Researcher: How can a minibinder cover exposed hydrophobic side chains while also satisfying the polar and charged groups around them? That is the problem at this site on a LAGLIDADG homing endonuclease from Tulasnella sp. JGI-2019a.

The target sequence, possibly a single domain, is: MVAQIYGWAITEEFITKLTRKQDIGTESQREDGLWVLLNVANWLDRTFTGEMVRIQDGRPIRSESSKRSGYKCVGPRGLVIGIWGDYYISGNDEKKAEVLSVLGEMKEVLGFDKPASKYKRY

The 90-residue starting binder is: DDDDDDDDDDSALASNFRILIIIIDQAQELFAIINRKAKKAGKKGKKKLKKIKEFIFERLETEASQIKKGEVSAKEVYKFRDEVEKKLDQ

Here is the predicted structure of the unmutated complex.
């Protein structure tokens, strides 16, 4: 099983805009990329269950039974926000419901138009 | 369309931004560890863990300024992670 994350592809601009939208910091502080990322990570931890929501380097994938790995890459590597799929245990209905609830909340709060999809996480 | 070419892709992220992602990945991992411990802790333990989270944030924010100036390497973040894990084992 490949290490994966369920979520959305995002950009550096998306993260910077998020700090403005949530009134995190000043324009001067937003010029500092690490400050921006650290404060968004902190905000995610406070806003959602922190052990589930991550900002990571990832690449979109699709299940592919004809491949020995079980998946194929279907787009470029980049920044991803989402929930680690390898913490998502099938057969644990309570945990699955929690994950789906958080994904729904993220979609609404972060303003995504598309449903979450799968990414290889690095 | 070969199976092993997925690890040879170029990231769309600038190289210094990749260093920042490594740092944030470590911070998020520490938050996850703290959150799991806090679920099992009593009221006093939860308060201690919250203060450790505040310590992580403050230290990394300070180091962010220094990394931007080239005064601190990403290796300092790994050293900081070990320090935090020691606090968590107390």
């Amino acid at each position: 099983m490949v290490a994966q994350i369920y979520g959305w592809a995002i950009t550096e601009e998306f993260i910077t805009k998020l700090t403005r939208k949530q009134d995190i910091g000043t324009e001067s502080q937003r010029e500092d990329g690490l400050w921006v990322l650290l404060n968004v990570a902190n905000w995610l931890d406070r806003t959602f269950t922190g052990e589930m929501v991550r900002i990571q380097d990832g690449r979109p994938i699709r299940s592919e039974s004809s491949k020995r790995s079980g998946y194929k890459c279907v787009g470029p590597r980049g920044l991803v926000i989402g929930i680690w799929g390898d913490y998502y245990i099938s057969g644990n209905d309570e945990k699955k419901a929690e994950v789906l609830s958080v994904l729904g909340e993220m979609k609404e709060v972060l303003g995504f138009d598309k449903p979450a999809s799968k990414y290889k996480r690095y | 369309d070969d199976d092993d070419d997925d690890d040879d892709d170029d990231s769309a992220l600038a190289s210094n931004f990749r260093i920042l992602i490594i740092i944030i990945d470590q911070a998020q991992e520490l938050f996850a560890i703290i959150n799991r411990k806090a679920k099992k802790a009593g009221k006093k333990g939860k308060k201690k863990l919250k203060k450790i989270k505040e310590f992580i944030f403050e230290r990394l924010e300070t180091e962010a300024s220094q990394i931007k100036k080239g005064e601190v390497s990403a290796k300092e973040v790994y050293k900081f992670r070990d320090e935090v894990e020691k606090k968590l084992d107390q």

Modeller: Every structure and outcome here is computed rather than measured, with effects on binding inferred from modelled complexes. The binder's first two helices meet a target helix bearing Leu34, Leu37 and Leu38, while its acidic N-terminal loop reaches target Lys67, Arg77 and Lys120. Each variant is compared with the parent, the best binder so far.

Researcher: What happens with Leu13Trp and Gln28Arg together?

Modeller: Binder Leu13, in the loop, only grazes target Asp57. Gln28, in the binder's first helix, lies against target Ala41 and Arg54 and hydrogen-bonds to the backbone of Ile55. The pair is predicted to impair binding, and no reliable pose emerges. Arginine may lose that hydrogen bond and repel target Arg54, but the tryptophan could also be responsible.

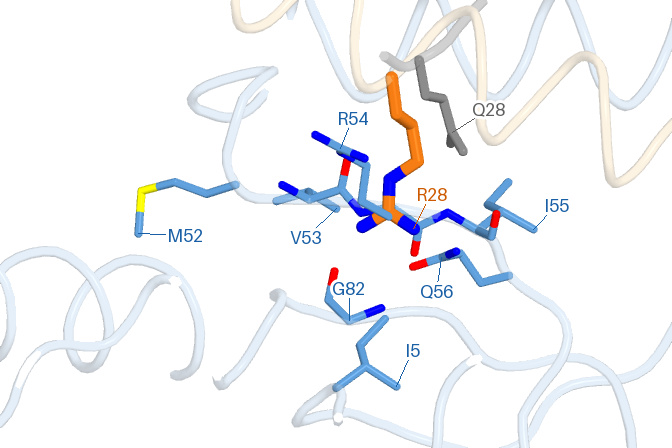
Gln28Arg is laid onto the parent's pose near target Arg54, Ile55 and Gln56, with the old side chain gray, the new one orange and target residues blue. Dashes in these pictures mark polar contacts in a single prediction; a bond that most other predictions lack is treated as absent in the text.

Researcher: And Ala12Ser, in the loop?

Modeller: Binder Ala12 has no consistent partner on the target. Predicted binding is essentially unchanged, so the parent stays. Serine just brushes target Arg77, probably too lightly to matter.

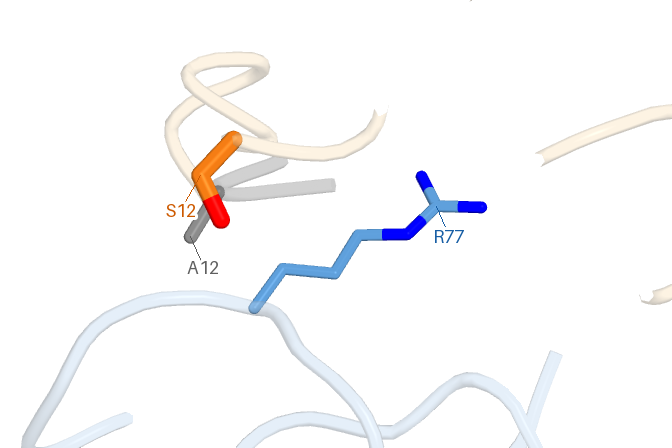
Ala12Ser is shown with target Arg77.

Researcher: What about Phe57Tyr, in the second helix?

Modeller: Binder Phe57 rests on target Leu38 and Asn39. Adding the hydroxyl is predicted to impair binding. The variant cannot be placed with confidence, so its contacts are unknown, but the site may have little room for a polar group at the ring's tip.

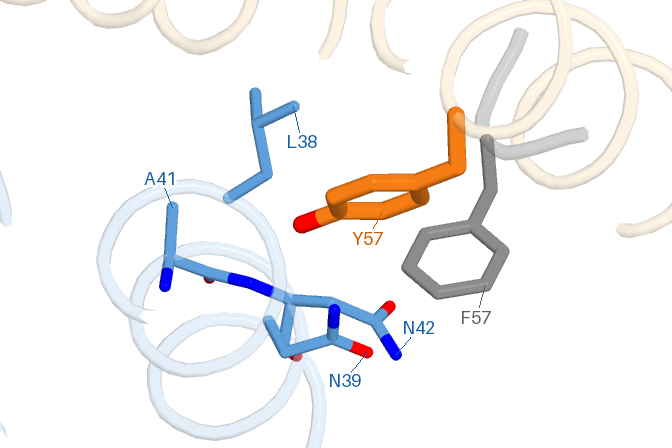
Phe57Tyr appears beside target Leu38, Asn39, Ala41 and Asn42.

Researcher: How do Asp9Glu and Ser65Phe fare together?

Modeller: Binder Asp9, in the loop, forms a salt bridge with target Arg77, while Ser65 in the second helix has no regular contact. Predicted binding stays level, and neither mutation is kept. The glutamate only skims target Arg77, the phenylalanine finds no partner, and binder Asp7 loses its bridge to target Lys120. These loop bridges may be worth little, as is common for charges exposed to water.

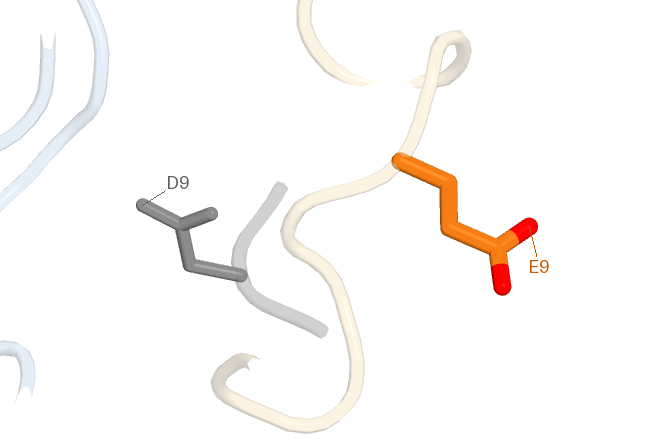
Asp9Glu is shown with the parent laid onto the new pose and no target residue close enough to draw.

Researcher: What does Glu29Thr do in the first helix?

Modeller: Binder Glu29 pairs with target Arg54. The mutation makes little difference to predicted binding and is dropped. Threonine hydrogen-bonds to that arginine, and binder Asp25 takes over the salt bridge, which may compensate. Binder Asp7 and Asp9 lose their bridges to target Lys120 and Arg77.

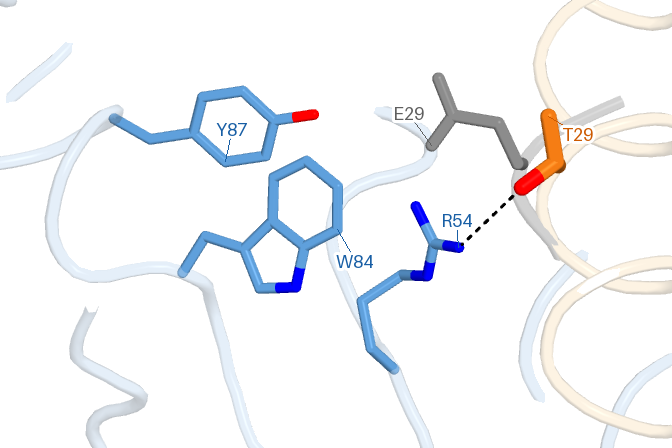
Glu29Thr is drawn with target Arg54, Trp84 and Tyr87.

Researcher: And Leu20Phe, in the same helix?

Modeller: Binder Leu20 sits against target Leu34 and Leu37. This mutation is predicted to improve binding, and the variant becomes the parent. Phenylalanine keeps both contacts and also reaches target Gly33. Glycine has no side chain, so it plausibly leaves a shallow hollow that the broader ring can cover.

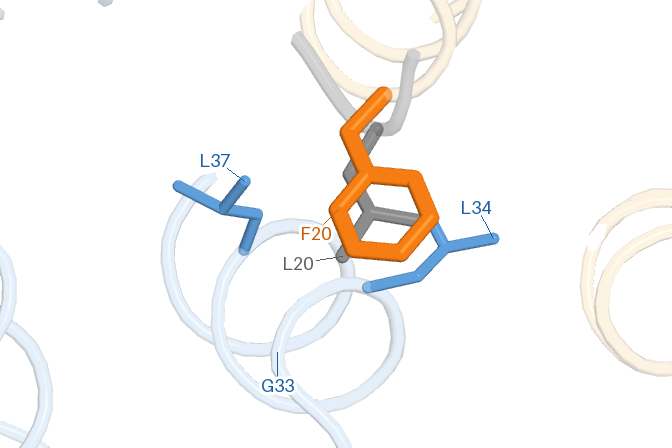
Leu20Phe is shown with target Gly33, Leu34 and Leu37.

Researcher: What about Ile21Leu, next door?

Modeller: In this parent, binder Ile21 makes only glancing contact with target Asp57 and Leu79. Modelled binding hardly moves, so isoleucine stays. Leucine settles against target Asp57, while binder Asp10 gains a bridge to target Arg77 and binder Asp7 loses its own to target Lys120. The two isomers seem to serve about equally here.

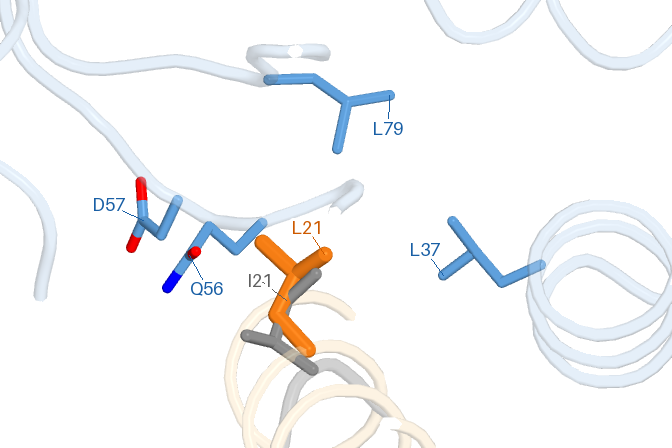
Ile21Leu appears among target Leu37, Gln56, Asp57 and Leu79.

Researcher: What comes of combining Leu60Phe with Lys79Ala?

Modeller: Binder Leu60, in the second helix, touches target Leu38, and Lys79, in the third, has no lasting contact. Together the mutations are predicted to improve binding, and both are carried forward. The ring stays on target Leu38, while the alanine has no partner. Binder Gln28 gains contact with target Ile55, binder Phe31 trades target Asp45 for Ala41, and binder Asn35 hydrogen-bonds to target Asn42. Salt bridges to target Arg54 and Glu51 disappear. Fuller packing from the ring is a plausible cause, but neither mutation is tested alone.

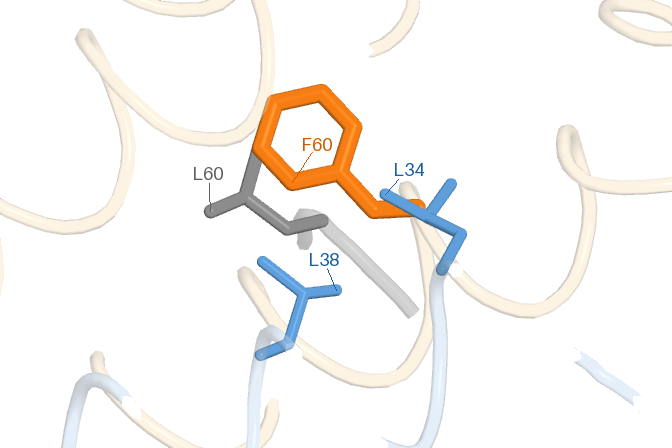
Leu60Phe is drawn beside target Leu34 and Leu38.

Researcher: And Ile22Leu, in the first helix?

Modeller: Binder Ile22 does not consistently meet the target. The prediction is neutral, and the parent stands. Leucine finds no partner either, which probably explains the result. Elsewhere, binder Phe31 picks up target Leu38, and binder Leu13 leaves target Arg77.

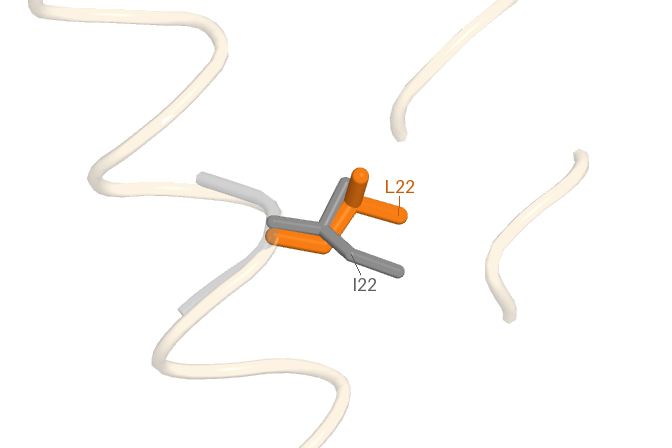
Ile22Leu is shown with no target residue near enough to draw.

Researcher: What happens with Phe31His?

Modeller: Binder Phe31, in the first helix, covers target Ala41 and Asn42. Histidine is predicted to impair binding severely, leaving no dependable pose. Its smaller, more polar ring probably cannot replace the hydrophobic surface of phenylalanine.

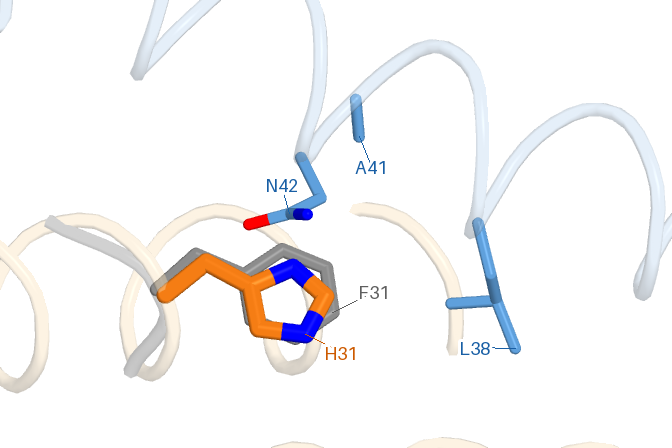
Phe31His is laid onto the parent's pose beside target Leu38, Ala41 and Asn42.

Researcher: And Phe31Lys together with Glu61Gln?

Modeller: Binder Phe31 again starts on target Ala41 and Asn42, while Glu61, in the binder's second helix, grazes target Trp35. This variant is predicted to impair binding greatly. Lysine lies against target Asp45, and glutamine hydrogen-bonds to target Asn39. Binder Glu29 and Lys53 gain salt bridges, but several packing contacts go, including binder Phe20 on target Leu37. Given the histidine result, losing the phenyl ring is the likelier cause, though Glu61Gln may contribute.

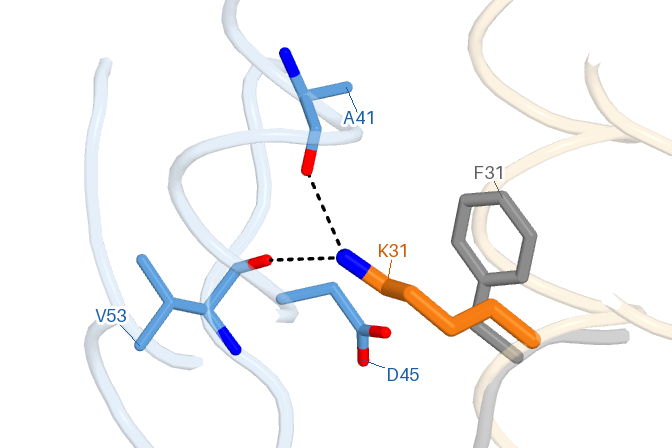
Phe31Lys is shown near target Ala41, Asp45 and Val53, with the parent laid onto the new pose.

Researcher: What about Asp10Glu, back in the loop?

Modeller: Binder Asp10 forms a salt bridge with target Arg77. Expected binding is much the same, and aspartate is retained. Glutamate holds no steady contact, again suggesting that an individual loop bridge is dispensable.

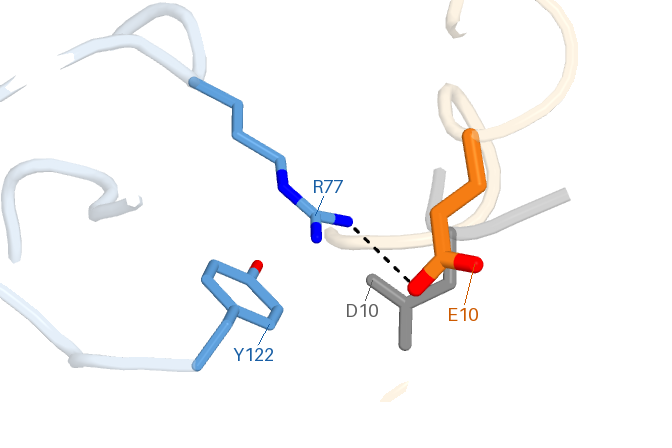
Asp10Glu appears with target Arg77 and Tyr122.

Researcher: How does the charge reversal Lys53Glu behave?

Modeller: Binder Lys53, in the second helix, touches and hydrogen-bonds to target Asn42, close to the like charge of target Arg46. Predicted binding shows no real change, so lysine stays. Glutamate keeps the hydrogen bond and forms a salt bridge with that arginine, which binder Asn35 now hydrogen-bonds to as well. Those contacts look favorable and do not explain the flat result, although some packing is also exchanged elsewhere.

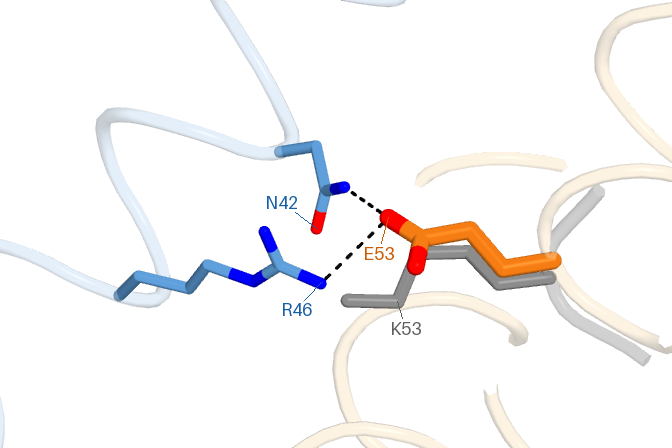
Lys53Glu is drawn with target Asn42 and Arg46.

Researcher: And Phe57Lys?

Modeller: Binder Phe57 still lies on target Leu38 and Asn39. The mutation is predicted to impair binding sharply, and no trustworthy arrangement of the complex results. Lysine removes the ring and would bring a charge close to a leucine. Taken with the tyrosine variant, this suggests that the position needs a nonpolar side chain.

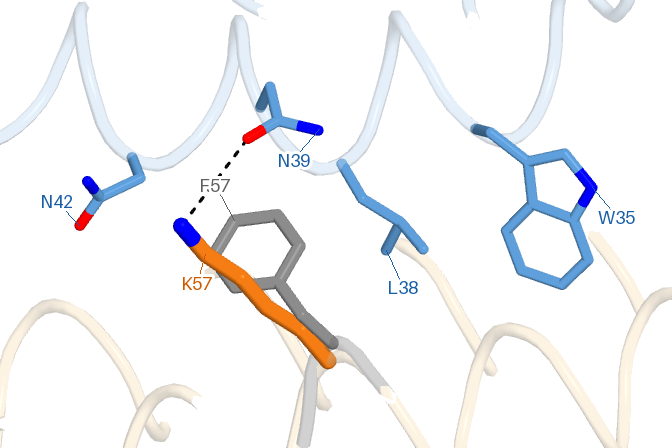
Phe57Lys is shown among target Trp35, Leu38, Asn39 and Asn42.

Researcher: What does Gln28Tyr do?

Modeller: Binder Gln28 fits against target Ala41, Arg54 and Ile55, hydrogen-bonding to the backbone of the last. Tyrosine is predicted to impair binding by a wide margin, and the pose becomes uncertain. Like arginine earlier, it is larger than glutamine and may be unable to reproduce that hydrogen bond in the space available.

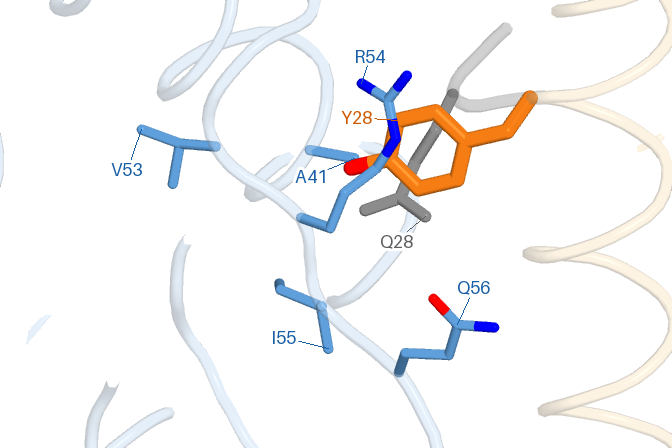
Gln28Tyr is laid onto the parent's pose near target Ala41, Arg54 and Ile55.

Researcher: What about Ala32Glu, one turn along the first helix?

Modeller: Binder Ala32 touches target Glu51. Glutamate is predicted to improve binding substantially, and this variant becomes the parent. The longer side chain lies along target Met52 and forms a salt bridge with target Arg54. Contacts also shift farther away. Binder Asn16 and Phe17 gain target Trp35, binder Phe20 trades target Leu34 for Leu38, and binder Leu13 and Ile21 leave target Arg77 and Asp57. The benefit may therefore come from both the new charge pair and a reseating of the helix.

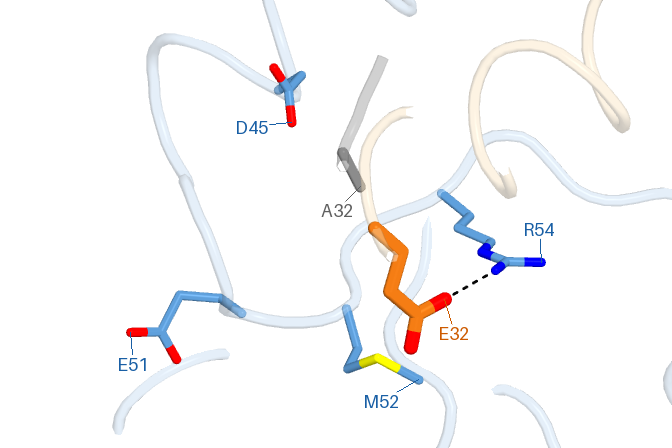
Ala32Glu appears with target Asp45, Glu51, Met52 and Arg54.

Researcher: And Asn16Asp with Phe31Tyr, both in that helix?

Modeller: Binder Asn16 rests on target Trp35, and binder Phe31 now lies against target Asp45. The pair leaves predicted binding about where it is and is not adopted. Both contacts persist, and tyrosine adds a hydrogen bond to target Asn42. Binder Ile24 gains target Leu38 as binder Phe60 loses it, and binder Glu61 loses a hydrogen bond to target Asn39. Unlike histidine or lysine, tyrosine preserves the six-membered ring, which may be why it appears tolerated, though the parent differs and a second mutation is present.

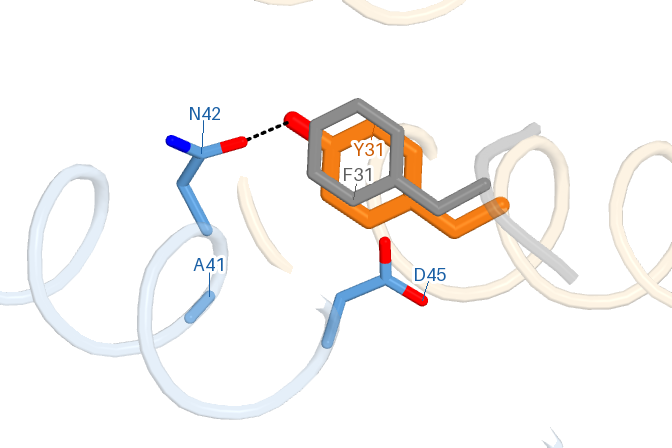
Phe31Tyr is drawn beside target Ala41, Asn42 and Asp45.

Researcher: Which design comes out best overall?

Modeller: The one carrying Leu20Phe, Ala32Glu, Leu60Phe and Lys79Ala. It is predicted to bind far better than the starting design, with a confidently modelled interface.

Its sequence is: DDDDDDDDDDSALASNFRIFIIIIDQAQELFEIINRKAKKAGKKGKKKLKKIKEFIFERFETEASQIKKGEVSAKEVYAFRDEVEKKLDQ

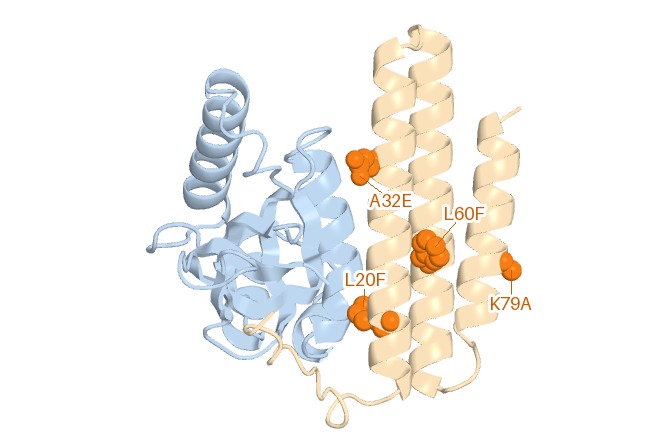
The whole final complex shows the target in pale blue and the binder in pale orange, with side chains that differ from the start as orange spheres.

Researcher: So what does this target want from a binder?

Modeller: The predictions favor broad hydrophobic cover over target Leu34, Trp35, Leu37 and Leu38, supplied by binder Phe17, Phe20, Phe57 and Phe60, although the last is only tested alongside Lys79Ala and the first is never varied. Beside that patch, they favor glutamine at binder position 28 to meet the backbone of target Ile55, and glutamate at 32 to reach target Met52 and Arg54. Binder position 31 suits phenylalanine, or apparently tyrosine.

They disfavor bulkier replacements at 28, histidine or lysine at 31, and a hydroxyl or positive charge at 57. Individual salt bridges from the acidic loop seem to matter little, and an extra charge pair does not reliably help. The strongest predicted binding comes from keeping the aromatic packing and backbone hydrogen bond, with a well-placed glutamate beside them.